Mutating a nanobody against a Chryseobacterium Tox-MPTase4 protein

The starting design is a 116-residue nanobody that sits across a mostly helical face of its target, a Tox-MPTase4 domain-containing protein from Chryseobacterium (the sequence may represent a single domain). All structures and binding outcomes here are computed, not measured.

Target sequence: MFLRYDATELTVQHEVWHIDDFKKLGFDEYHNTPNWKLEELVWERVWKQKNRWTQEEIIDSYKYYKTECGRQGADYKIVEELEKLIK

Starting nanobody: EVQLVESGGGQVETGGSLRLSCQASGSTSSIRFMAWFRQRPGKEREFVATIFIDLGVTTYGSSVKGRFTISRDNAKSTVYLQMNSLKPEDTAVYYCYARTRSGYSWGQGTQVTVSS

Modelled complex:
Amino acid sequence: MFLRYDATELTVQHEVWHIDDFKKLGFDEYHNTPNWKLEELVWERVWKQKNRWTQEEIIDSYKYYKTECGRQGADYKIVEELEKLIK
Amino acid sequence: EVQLVESGGGQVETGGSLRLSCQASGSTSSIRFMAWFRQRPGKEREFVATIFIDLGVTTYGSSVKGRFTISRDNAKSTVYLQMNSLKPEDTAVYYCYARTRSGYSWGQGTQVTVSS
Repeated sequence: MFLRYDATELTVQHEVWHIDDFKKLGFDEYHNTPNWKLEELVWERVWKQKNRWTQEEIIDSYKYYKTECGRQGADYKIVEELEKLIK
Repeated sequence: EVQLVESGGGQVETGGSLRLSCQASGSTSSIRFMAWFRQRPGKEREFVATIFIDLGVTTYGSSVKGRFTISRDNAKSTVYLQMNSLKPEDTAVYYCYARTRSGYSWGQGTQVTVSS
């Protein structure tokens, strides 16, 4: 069974950006790119468009990006103002 | 881990239809999206269609848009590719792909042959 979870406008855009990257990079490059890097590309767009999203959406996206980097042993790009909001 | 099993391939005449299935098993709750790719003789794999599992959002490659439809059955952990108005250039091995939080999986592929 596929499971569904709650979605926001940012969650939808997040998935669309993954598809856009897949189309842009092509299969071989996308397939060989580690997940933390693919999530970083999406995170950079979220942050670039931060005025478009709620603070809660931005924090959730940032936490997800950090978690994926951590799972794969990669550093993440720190945003100090968000770190202060995450305790 | 996610395992993918394709079925429904075969031989069909130009203008005909086929429906491919891809059943997922294992950690299916981790799947972000599933996709169909194909590899035509002598060509690299190319994107056919994608479906985001949670929201049902779909995208298509330009050569198949309007003729192919990707859909899902959440209860069966299955994604389908309905292929209509088939052409000889649709002849390929069709692969199911799943991208998860931690990685990805490919199916073994199913052959589709469209005769003139």

Residues are numbered sequentially along each chain, not by an antibody scheme. The target's N-terminal Phe2 nestles among nanobody Ile31, Met34, Ile53, Asn74, Ser77 and Val79. In CDR1, Arg32 forms salt bridges with target Glu15 and Glu39. CDR2 lies along the helix bearing target Val12, Glu15 and Ile19, while framework aromatics cover target Phe22 and Phe27. CDR3 reaches target Tyr30, His31, Asn35 and Glu68. This design is the initial running best.

1. Variant Y104I has a predicted affinity similar to that of the running best. Tyr104, in CDR3, rests against target His31 and hydrogen-bonds to it. Isoleucine keeps the contact but cannot make the bond, which therefore seems to contribute little. The mutation is not kept.

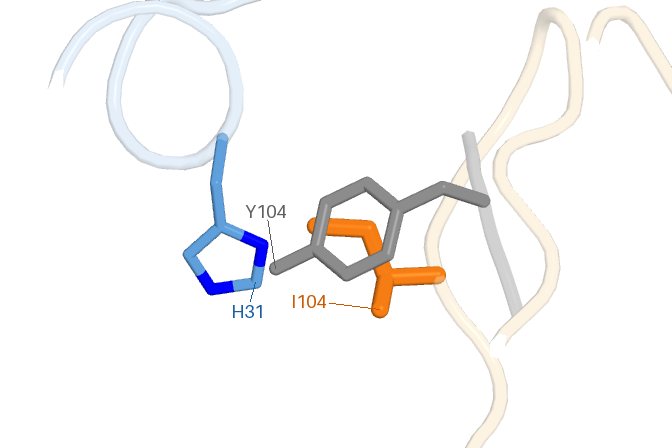
Y104I beside target His31, with the old side chain in gray, the new one in orange and target residues in blue. These views use one predicted model apiece and draw its polar contacts as dashes; some don't hold up in repeat predictions, and the text doesn't count them.

2. With L55G in place, predicted binding falls. Leu55, in CDR2, makes hydrophobic contact with target Ala7 and Val12. The glycine variant cannot be placed reliably on the target, so its contacts are unknown. Glycine removes the side chain and loosens the backbone, and either could be costly. Leu55 stays.

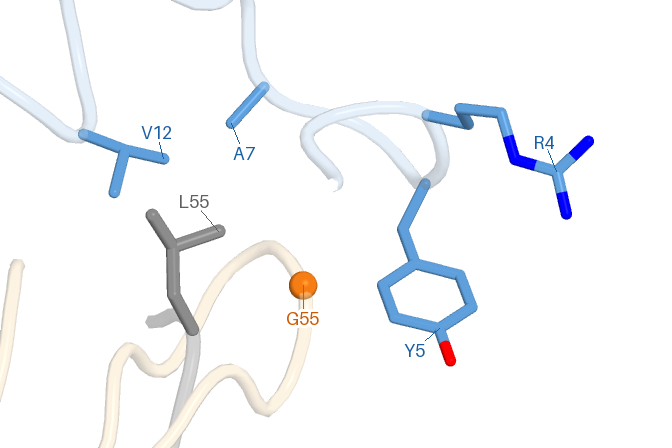
L55G with target Arg4, Tyr5, Ala7 and Val12.

3. Following R99K, the complex is predicted to be less stable. Arg99, in CDR3, lies against target Tyr30 and hydrogen-bonds to Asn35 and the backbone of Thr33. Lysine keeps the charge but lacks arginine's broad guanidinium group. No dependable model of this complex emerges, so the contacts cannot establish a cause. Arginine is retained.

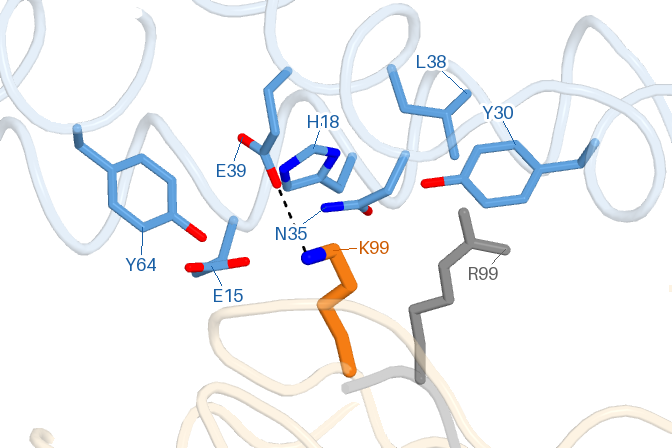
R99K with target residues including Tyr30, Asn35, Leu38 and Glu39.

4. The R99F variant is expected to bind about as well as the running best. Phenylalanine gives up the hydrogen bonds of Arg99 and instead lies against target Tyr30, His31 and Leu38. Meanwhile, nanobody Arg32 gains hydrogen bonds to target Tyr30 and Asn35. These gains may offset the loss, and a positive charge at 99 appears dispensable. The running best is unchanged.

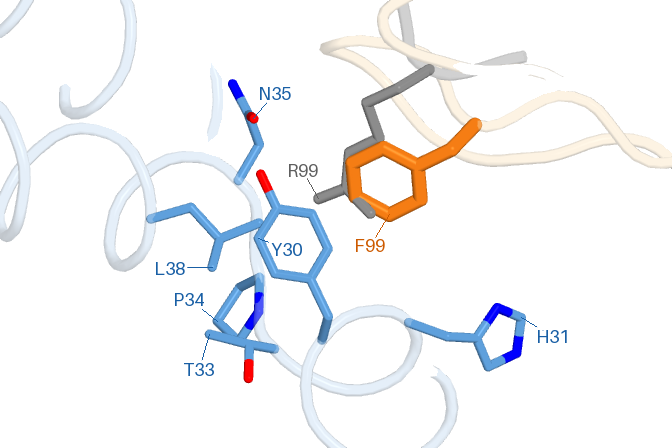
R99F with target Tyr30, His31, Asn35 and Leu38.

5. Variant Y104H is similar to the running best in predicted affinity. Like isoleucine, histidine touches target His31 without reproducing the tyrosine's hydrogen bond. Aliphatic and aromatic side chains both seem adequate here, and Tyr104 remains.

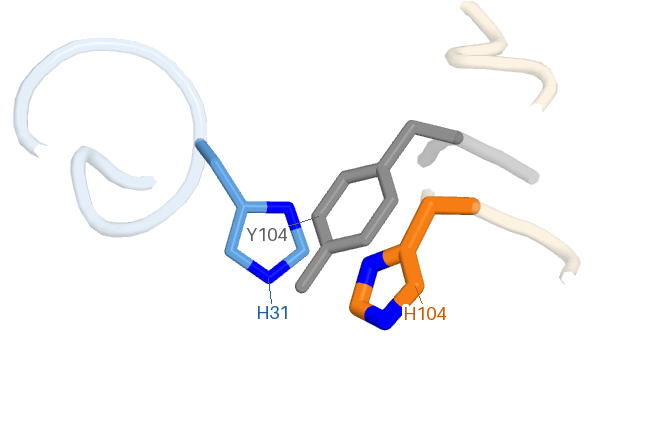
Y104H beside target His31.

6. With D54L in place, predicted binding rises. Asp54, in CDR2, contacts target Tyr5, whereas leucine meets Leu3 and Glu15. Leucine offers nonpolar surface to Leu3 and the methylene groups of Glu15, and it removes a negative charge from the neighborhood of that glutamate. Either effect could help. This variant becomes the running best.

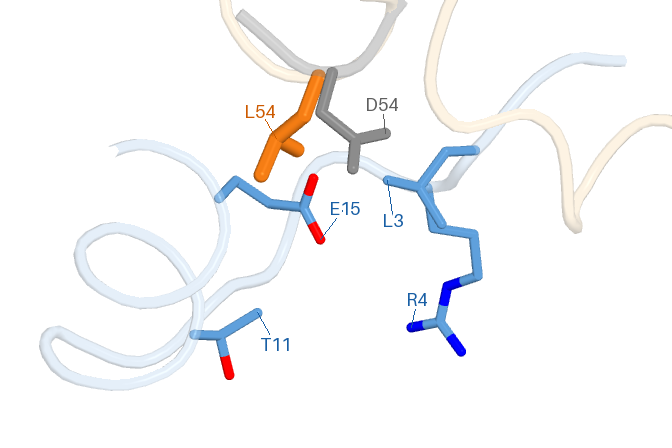
D54L with target Leu3, Arg4, Thr11 and Glu15, the old nanobody superimposed on the new pose.

7. Following L55W, the modelled complex is less stable. Tryptophan touches target Val12 just as leucine does, so its extra bulk finds no new partner. In CDR3, a backbone hydrogen bond to target Asn35 passes from Ser102 to Thr100. The contacts do not clearly explain the decline, though the rigid ring may fit the helix less well. The mutation is discarded.

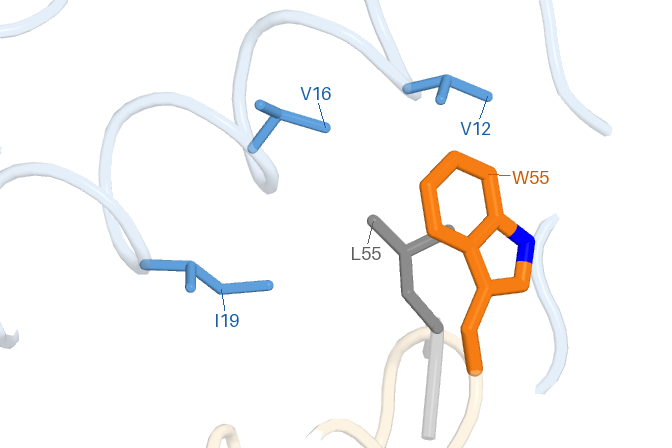
L55W with target Val12, Val16 and Ile19.

8. The S102E variant is likely to bind about as well as the running best. Ser102, in CDR3, hydrogen-bonds through its backbone to target Asn35. Glutamate only grazes Asn35, Arg71 and Gln72, forming no salt bridge with the arginine. Nanobody Thr100 takes over the bond to Asn35, which may compensate, and Leu54 loses contact with target Leu3. Serine stays.

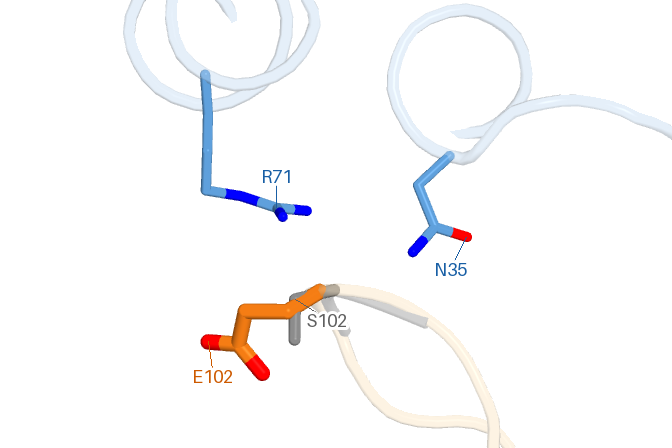
S102E with target Asn35 and Arg71.

9. Variant R99S has lower predicted affinity than the running best. In the D54L design, Arg99 hydrogen-bonds to target Asn35 and to the backbone of Tyr30, His31 and Thr33. Serine makes no consistent contact, and nanobody Ser102 also loses its bond to Asn35. Unlike phenylalanine, serine is probably too short to offer anything in exchange. It is not carried forward.

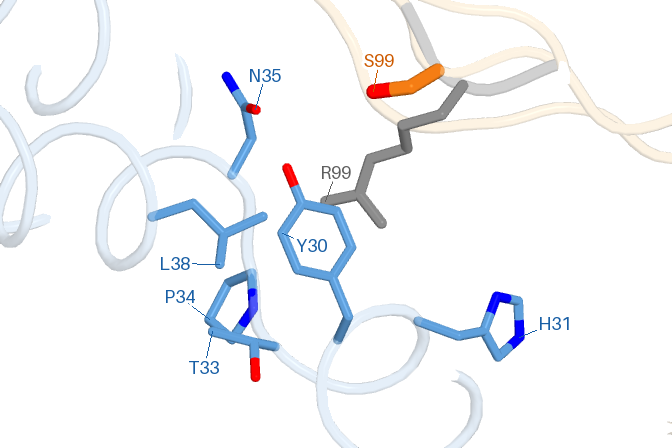
R99S with target Tyr30, His31, Thr33 and Asn35.

10. With R99K in place, now alongside D54L, predicted binding stays level. Lysine loses arginine's bonds to the target backbone but lies against Tyr30 and still hydrogen-bonds to Asn35. Nanobody Arg32 gains a bond to target His18. The same mutation fared worse in the starting design, so its effect appears to depend on the rest of the interface. Arg99 is kept.

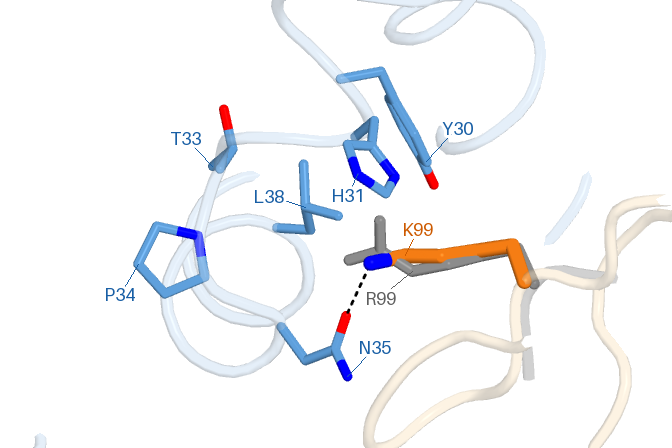
R99K in the D54L design, with target Tyr30, His31, Thr33 and Asn35.

11. Following V57W, the complex is predicted to be more stable. Val57, in CDR2, reaches only target Ile19, while tryptophan spans Ile19, Phe22 and Lys23. Its broad indole ring plausibly buries more of this helix face, including the aliphatic stem of the lysine. Nanobody Arg32, Leu55 and Thr100 also gain contacts with target His18, Glu15 and Asn35, respectively. The running best now carries D54L and V57W.

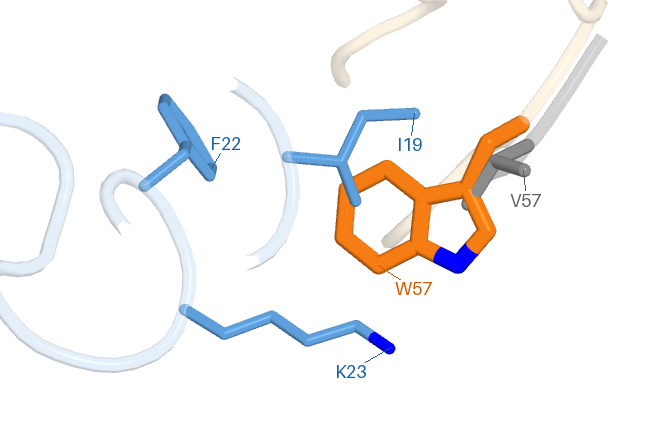
V57W with target Ile19, Phe22 and Lys23.

12. The S29T variant is expected to bind about as well as the running best. Ser29, in CDR1, only brushes target Met1 and Phe2. Threonine also comes near Leu3 and Arg4, but its contacts are just as faint, so the added methyl group probably buries little. The mutation is not kept.

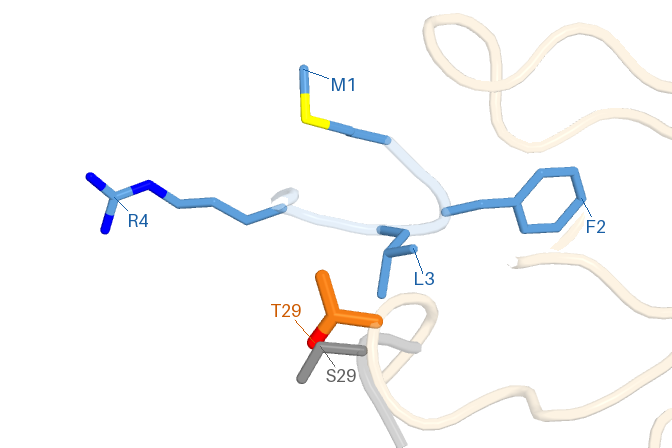
S29T with target Met1, Phe2, Leu3 and Arg4.

13. Variant W57T has a predicted affinity below that of the running best. Threonine, about the size of the original valine, holds on to target Ile19 but loses Phe22 and Lys23. Nanobody Leu55 also loses its contact with target Glu15. This supports the inference that position 57 benefits from a broad side chain, and Trp57 stays.

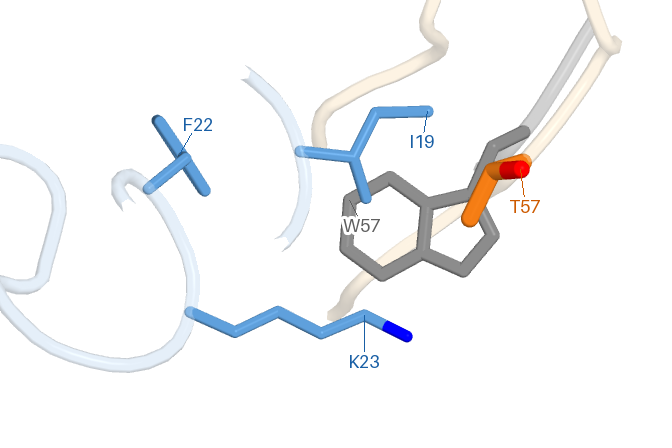
W57T with target Ile19, Phe22 and Lys23.

14. With L54Q in place, predicted binding holds steady. Leu54 contacts target Glu15 in the running best, and glutamine contacts both Glu15 and Leu3. Nanobody Arg101 also gains a salt bridge with target Glu68. Since a polar, neutral residue serves about equally well, the benefit of D54L may owe more to losing the negative charge than to adding hydrophobicity. Leucine remains.

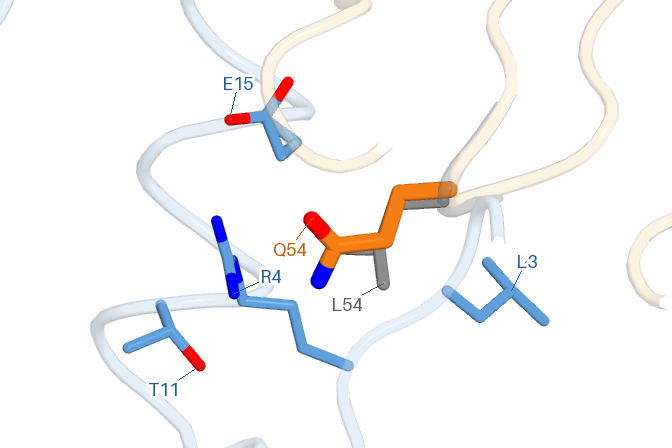
L54Q with target Leu3, Arg4, Thr11 and Glu15.

15. Following T50R, the complex is predicted to be far less stable. Thr50, in CDR2, sits against target Phe22, and the arginine variant has no trustworthy bound arrangement to inspect. A long, charged side chain may be hard to accommodate where a small one meets a hydrophobic surface. Threonine is retained.

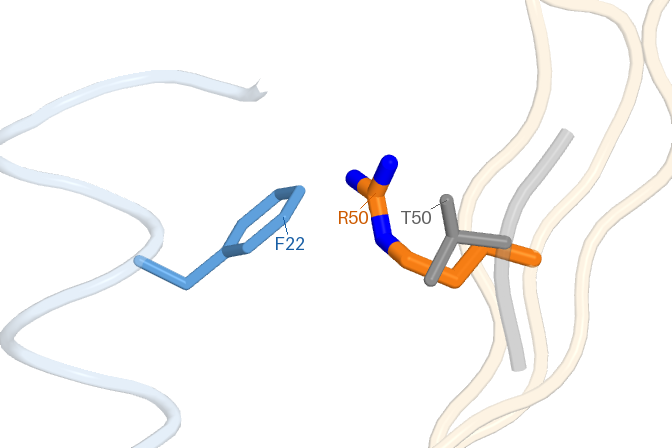
T50R beside target Phe22.

16. The S102R variant is likely to bind about as well as the running best. Ser102 now makes only glancing contact with target Asn35 and Gln72. Arginine lies against target Arg71, adding contact but bringing like charges together, and these effects may cancel. Neither charge tested at 102 helps, and serine stays.

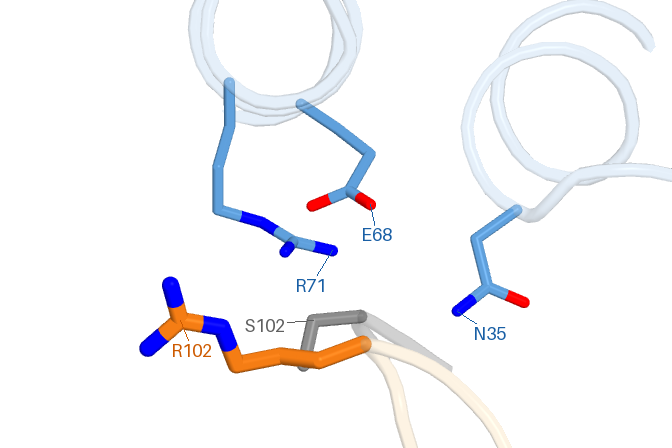
S102R with target Asn35, Glu68 and Arg71.

17. Variant L55Y has far lower predicted affinity than the running best. In this design, Leu55 fits against target Glu15, Val16 and Ile19. Tyrosine loses those contacts and touches Val12 instead, suggesting that a flat ring cannot settle where the branched leucine does. The mutation is dropped.

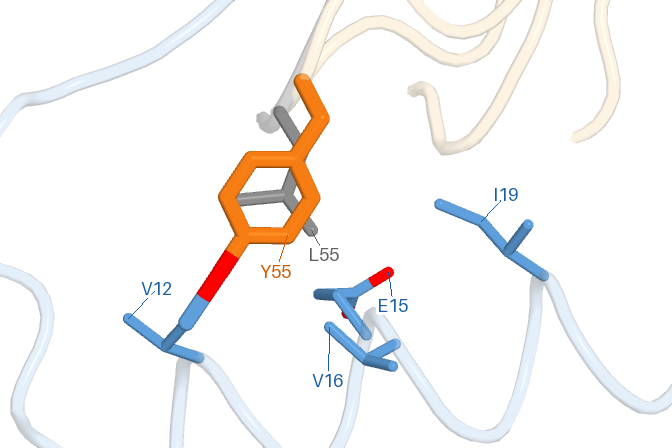
L55Y with target Val12, Glu15, Val16 and Ile19.

18. With L55W in place, this time alongside Trp57, predicted binding falls sharply. Tryptophan keeps leucine's contacts with target Val16 and Ile19 and exchanges Glu15 for Val12. That modest change does not account for so large a decline. Given the glycine and tyrosine results, leucine's size and shape probably matter more than the amount of hydrophobic surface. Leu55 stays.

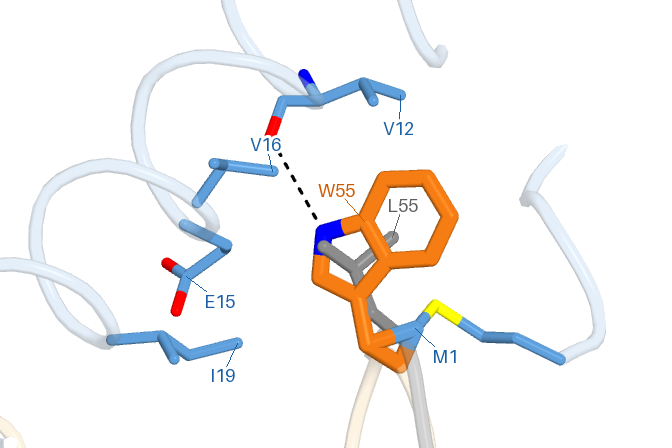
L55W in the design carrying Trp57, with target Val12, Glu15, Val16 and Ile19.

19. Following T100S, the modelled complex is more stable. Both residues at this CDR3 position hydrogen-bond to target Asn35 through the backbone. The difference appears next door, where nanobody Arg101 leaves target Tyr64 and forms a salt bridge with Glu68, though it also nears the like-charged Arg71. Removing threonine's methyl group may let the loop settle more favorably. The same bridge appeared with L54Q without a gain, however, so it may not be the whole explanation. The mutation joins the running best.

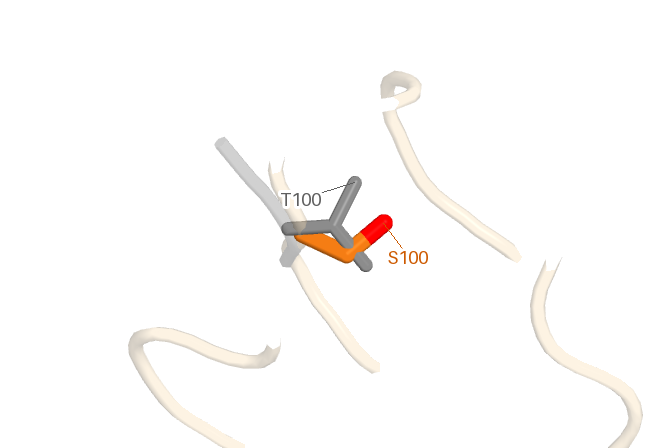
T100S in the nanobody, with no target residue close enough to be drawn.

The best design overall carries D54L, V57W and T100S. It is predicted to bind far better than the starting design, and its interface is modelled with confidence.

Final nanobody: EVQLVESGGGQVETGGSLRLSCQASGSTSSIRFMAWFRQRPGKEREFVATIFILLGWTTYGSSVKGRFTISRDNAKSTVYLQMNSLKPEDTAVYYCYARSRSGYSWGQGTQVTVSS

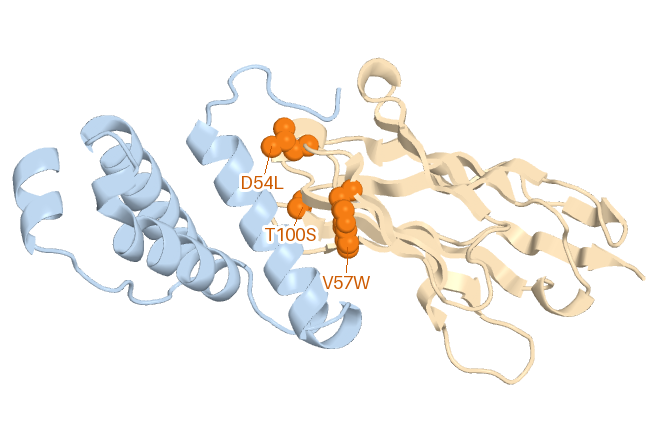
The whole final complex, with the target in pale blue, the nanobody in pale orange and side chains that differ from the start as orange spheres.

Against this target, the predictions favor close coverage of the helix running from Val12 to Lys23. Nanobody position 57 does best with a broad aromatic side chain spanning target Ile19, Phe22 and Lys23. Position 55 prefers leucine to glycine or a large aromatic. Position 54, beside target Glu15, suits a neutral residue such as leucine or glutamine, and position 50 suits the small threonine against target Phe22.

In CDR3, position 99 needs enough reach to engage the target around Tyr30 and Asn35. Arginine does so, phenylalanine matches it in the starting design, and lysine is inconsistent. Serine is favored over threonine at 100, with Arg101 facing target Glu68. Positions 29, 102 and 104 tolerate the substitutions tried. The nanobody's pocket for target Phe2 and the salt bridges of Arg32 are present in both the starting and final designs, although no mutation tests them directly.

The predictions argue against aspartate at 54, arginine at 50, glycine or bulky rings at 55, and short side chains at 57 or 99.